Student: The target is the regulatory chain of an aspartate carbamoyltransferase, UniProt Q9YBD5, with this sequence: MEGEGLLVRKIRSGVVIDHIPPGRAFTMLKALGLLPPRGYRWRIAVVINAESSKLGRKDILKIEGYKPRQRDLEVLGIIAPGATFNVIEDYKVVEKVKLKLPEESQGVLRCPNPTCITRKEREKAVSKMVLVSQDPPAYRCVYCGTTVMGDEIHDLISP

The binder is a nanobody that starts as: EVQLVESGGGVVQPGGSLRLSCAASGFWFSAYVMSWVRQAPGKGPEWVSSIYSNSGKTMYADSVKGRFTISRDNSKNTLYLQMNSLRPEDTALYYCAKDFYSPEKHDWSSQGTLVTVSS

Where does it sit?

Tutor: It covers a site that includes the target's helical residues Lys30, Glu152 and Asp155, and loops around Leu35 and Pro112. Every structure and binding effect discussed here is computed rather than measured. Numbering runs sequentially along each chain, with no antibody scheme. Each mutant is compared with the baseline, the best design so far.

Student: Binder Ser55 rests against target Glu152 and hydrogen-bonds to it. What does S55K do?

Tutor: The swap is predicted to be harmless but no help, so the baseline stays. Lys55 finds no lasting partner. Elsewhere, binder Lys57 stops packing against Glu152, while binder Pro103 meets target Arg119 and Lys120. These changes may cancel out.

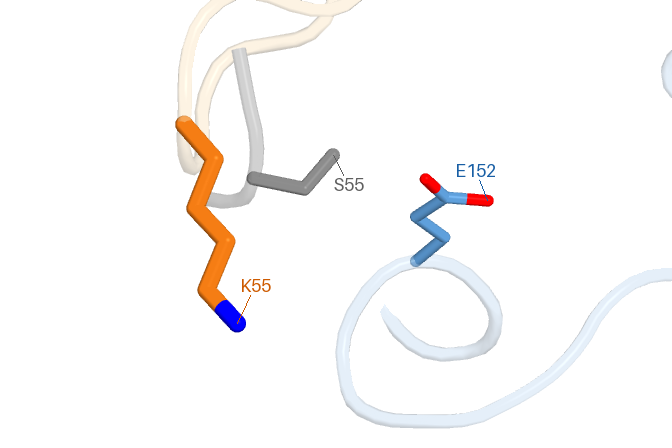
S55K near target Glu152, with the old side chain gray, the new one orange and target residues blue. Throughout, dashed lines are the polar contacts of just the one model drawn; a bond that most other predictions lack is treated as absent in the text.

Student: Binder Tyr52 lies against target Glu152 and Asp155, and binder Asn54 grazes target Asp151, His154 and Asp155. How about Y52R with N54Y?

Tutor: This mutant is expected to be a weaker binder and is set aside. Its placement is too uncertain to read contacts from, and the pair alone cannot tell us which swap is responsible.

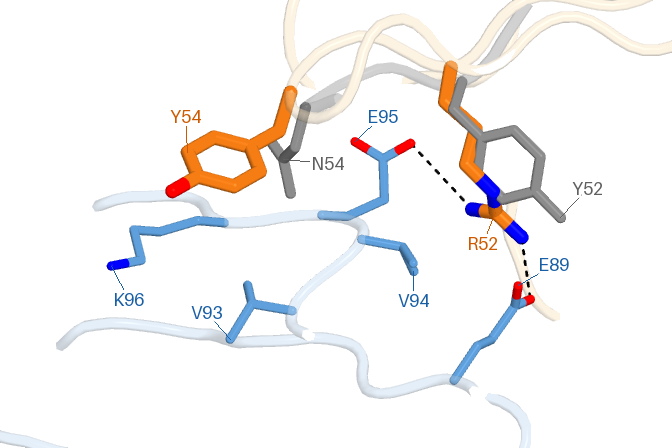
Y52R and N54Y, with the old binder overlaid on the new pose, near target Glu89, Val93, Val94, Glu95 and Lys96.

Student: What if only that tyrosine over target Glu152 and Asp155 changes, as Y52N?

Tutor: That is a predicted loss too, again without a reliable pose. Asparagine is polar but much smaller, so the broad ring probably matters for covering this helix. Tyr52 stays.

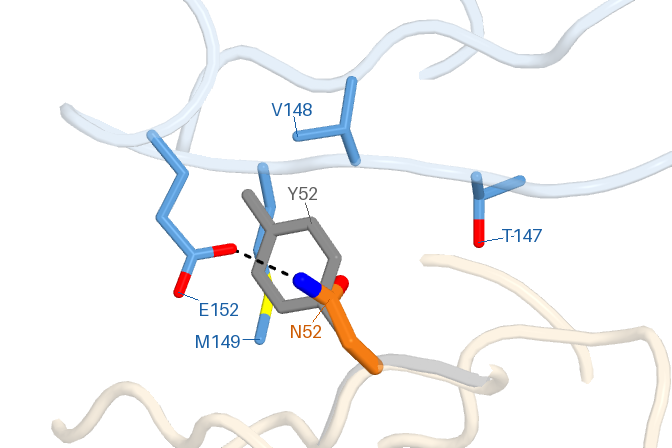
Y52N, with the old binder overlaid on the new pose, near target Thr147, Val148, Met149 and Glu152.

Student: Binder Val33 touches target Asp155, while binder Lys57 lies along target Glu152 and forms a salt bridge with it. What comes of V33A with K57R?

Tutor: The modelled interface improves, and both swaps enter the baseline. Ala33 and Arg57 keep their predecessors' contacts. Alanine might ease crowding, and arginine's flat guanidinium group might pair better with the carboxylate, but the contacts do not explain the gain and neither swap can take the credit alone.

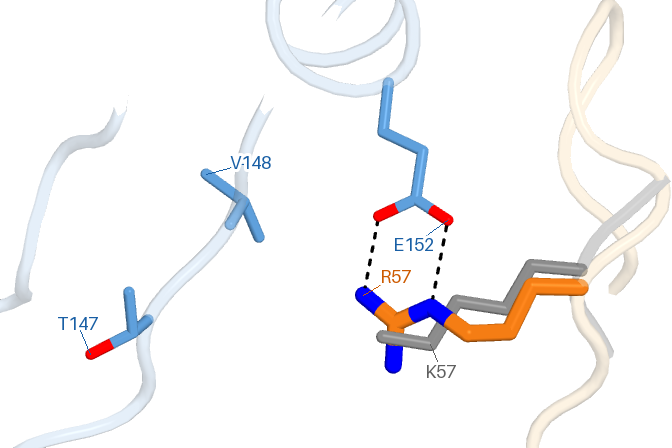
K57R with target Thr147, Val148 and Glu152.

Student: Binder Ala31 leans on target Lys30 and hydrogen-bonds to it through its own backbone. What happens with A31N?

Tutor: The modelled interface deteriorates, so the swap is dropped. Asn31 keeps the backbone bond but not the packing. Binder Trp28 also leaves target Leu35, and the binder loop from Phe100 to Glu104 trades some contacts for others. The lost packing may outweigh what is gained.

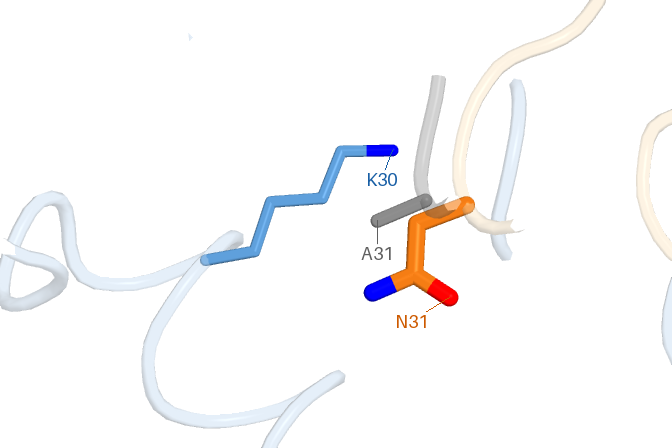
A31N beside target Lys30.

Student: Binder Phe100 sits against target Asp155 and Leu156. How does F100E fare?

Tutor: It is predicted to be very harmful, and Phe100 is retained. No dependable pose emerges. The likely trouble is that glutamate removes a hydrophobic partner for Leu156 while bringing negative charge close to Asp155.

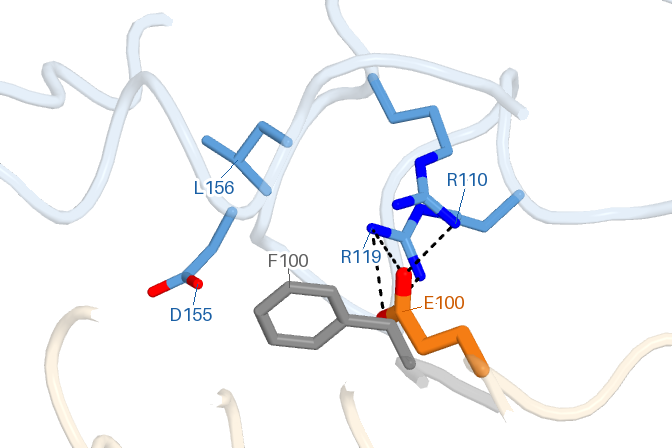
F100E with target Arg110, Arg119, Asp155 and Leu156.

Student: Back at binder Ala31, with its packing and backbone bond to target Lys30, what about A31E?

Tutor: This brings a predicted gain and joins the baseline. Glu31 keeps the backbone bond and adds a hydrogen bond to target Thr27. Glutamate's longer reach may explain why it does better than asparagine. Its charge could also suit the nearby Lys30, although no salt bridge appears.

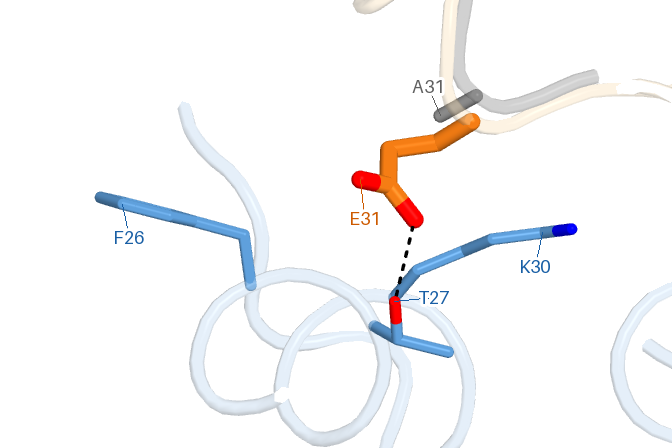
A31E with target Phe26, Thr27 and Lys30.

Student: Binder Pro103 only brushes target Glu121. What does P103L change?

Tutor: Predicted binding is about the same, and the baseline holds. Leu103 has no consistent contact, so its hydrophobic side chain probably adds little. Binder Glu1 gains a salt bridge to target Arg38, and binder Glu31 and Tyr101 reach target Phe26 and Pro114 respectively, without a net benefit.

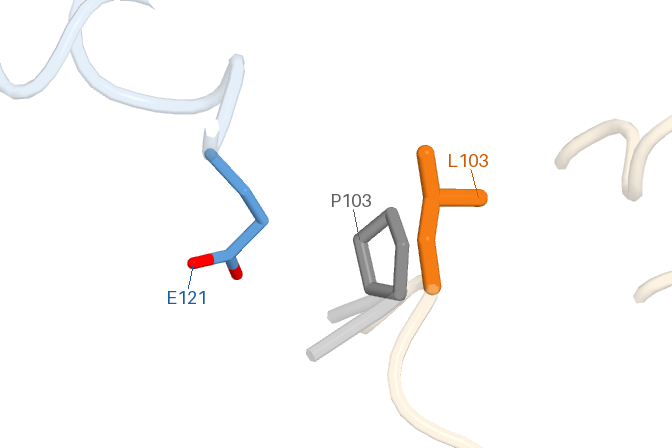
P103L near target Glu121.

Student: And P103N, at the same proline on the fringe of target Glu121?

Tutor: There is a slight predicted loss, so it is not kept. Asn103 merely skims Glu121 as well. Binder Met59 shifts from target Pro112 to Pro114, while binder Glu31 and Tyr101 pick up target Phe26 and Arg119 respectively. None of this clearly explains so small a difference.

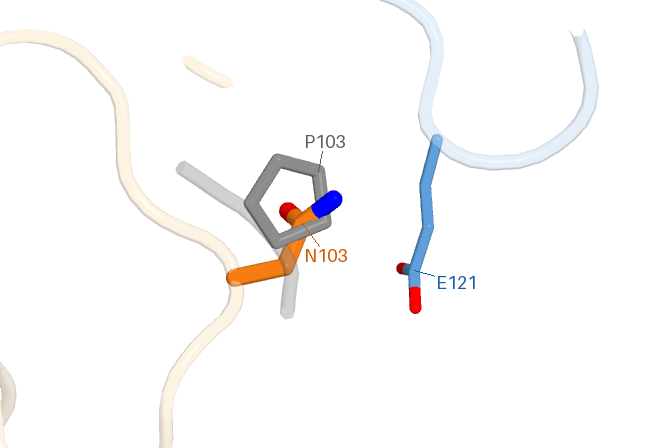
P103N near target Glu121.

Student: Binder Trp28 nestles against target Phe26 and Leu35. What follows from W28R?

Tutor: The mutant is expected to be a much weaker binder, and Trp28 stays. The nanobody can no longer be placed with confidence. That hydrophobic patch probably needs a large nonpolar surface, which a flexible, charged arginine supplies poorly.

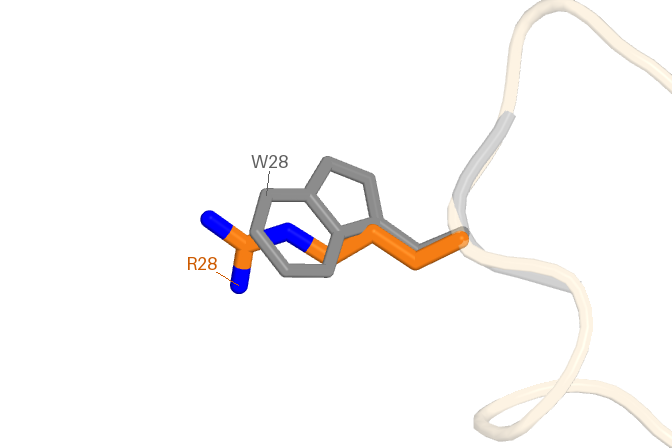
W28R, with the old binder overlaid on the new pose and no target residue close enough to draw.

Student: Binder Pro103 still has just its glancing contact with target Glu121. What about P103W?

Tutor: It is predicted to be helpful, and this mutant becomes the baseline. Trp103 itself only grazes target Pro114 and Arg119, but other contacts rearrange. Binder Phe100 gains packing against target Pro112 and takes over from binder Tyr101 in making a backbone hydrogen bond to Arg119. Binder Arg57 exchanges its packing against target Glu152 for a hydrogen bond to the backbone of target Thr147, and binder Asp99 loses its salt bridge to target Arg110.

The benefit therefore looks indirect, perhaps from the bulky ring reseating the loop. Simply removing proline seems insufficient, since leucine and asparagine bring no predicted gain.

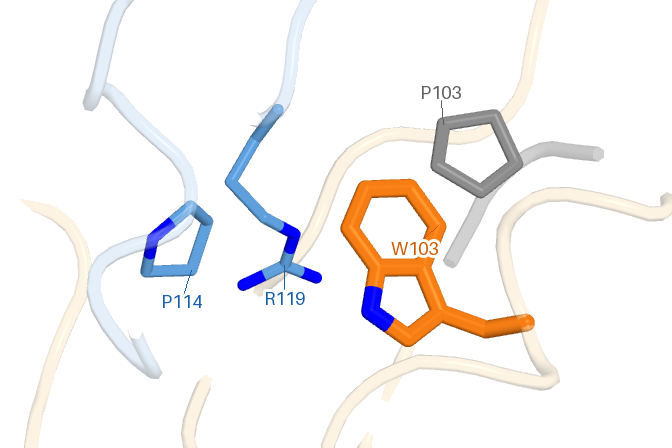
P103W, with the old binder overlaid on the new pose, near target Pro114 and Arg119.

Student: Binder Ser53 hydrogen-bonds to target Asp155 through both backbone and side chain. How does S53Y turn out?

Tutor: The modelled interface deteriorates sharply, so serine remains. The mutant has no trustworthy pose. Serine holds its hydroxyl close to its backbone, letting both grip one carboxylate. Tyrosine's hydroxyl lies much farther out, and its ring probably does not fit.

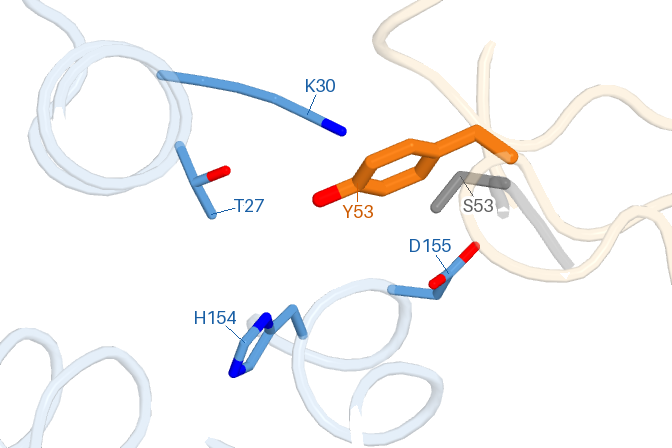
S53Y with target Thr27, Lys30, His154 and Asp155.

Student: In this baseline, binder Glu104 forms salt bridges with target Arg110 and Arg119. What does E104W do?

Tutor: A large predicted loss follows, and the swap is discarded. Trp104 lies against target Arg119 and Glu121 but cannot form salt bridges. Binder Met59 and Phe100 lose target Pro112, and binder Arg57 loses its bond to target Thr147. New contacts from binder Trp28, Glu31 and Asn54 do not compensate. The negative charge probably anchors this loop to the two arginines.

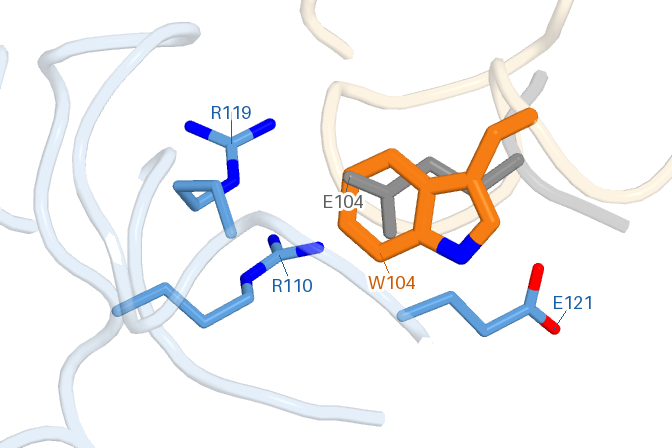
E104W with target Arg110, Arg119 and Glu121.

Student: Binder Met59 presses against target Pro112. What is the effect of M59K?

Tutor: A far weaker binder is expected, so methionine stays. Lys59 hardly reaches Pro112. Binder Arg57 loses its bond to target Thr147, and binder Phe100 loses its contacts with target Arg119 and Asp155, though some packing is gained at target Leu35 and Glu152. A charged tip probably suits the nonpolar proline ring poorly, unsettling the neighboring contacts.

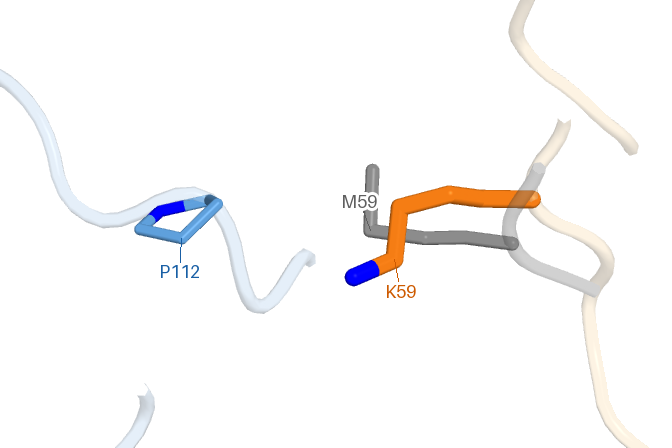
M59K beside target Pro112.

Student: Which design comes out best overall?

Tutor: The one carrying A31E, V33A, K57R and P103W. It is expected to be a much stronger binder than the start, and its interface is predicted with confidence. Its sequence is: EVQLVESGGGVVQPGGSLRLSCAASGFWFSEYAMSWVRQAPGKGPEWVSSIYSNSGRTMYADSVKGRFTISRDNSKNTLYLQMNSLRPEDTALYYCAKDFYSWEKHDWSSQGTLVTVSS

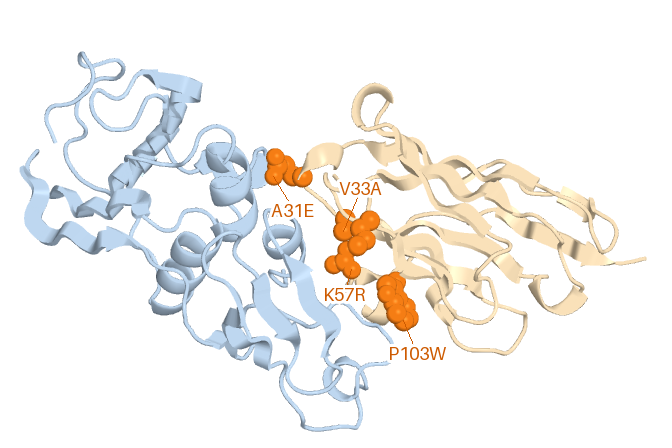
The whole final complex, with the target pale blue, the binder pale orange and the side chains that differ from the start as orange spheres.

Student: So what does this target want from a binder?

Tutor: The predictions favor nonpolar side chains on its hydrophobic patches: binder Trp28 on target Phe26, Leu35 and Pro36, binder Met59 on target Pro112, and binder Phe100 on target Pro112 and Leu156. Along the target's acidic Glu152 and Asp155, they favor a ring at binder position 52, a small hydrogen-bond donor at 53, and Ala33 with Arg57, which are supported only as a pair. Glutamate suits binder position 31, reaching target Thr27, and position 104, bridging target Arg110 and Arg119. Tryptophan is favored at binder position 103, apparently for its effect on other contacts.

They argue against putting charge at binder positions 28, 59 or 100, shrinking Tyr52, putting bulk at 53, using asparagine at 31, or trading the charge of Glu104 for a large ring.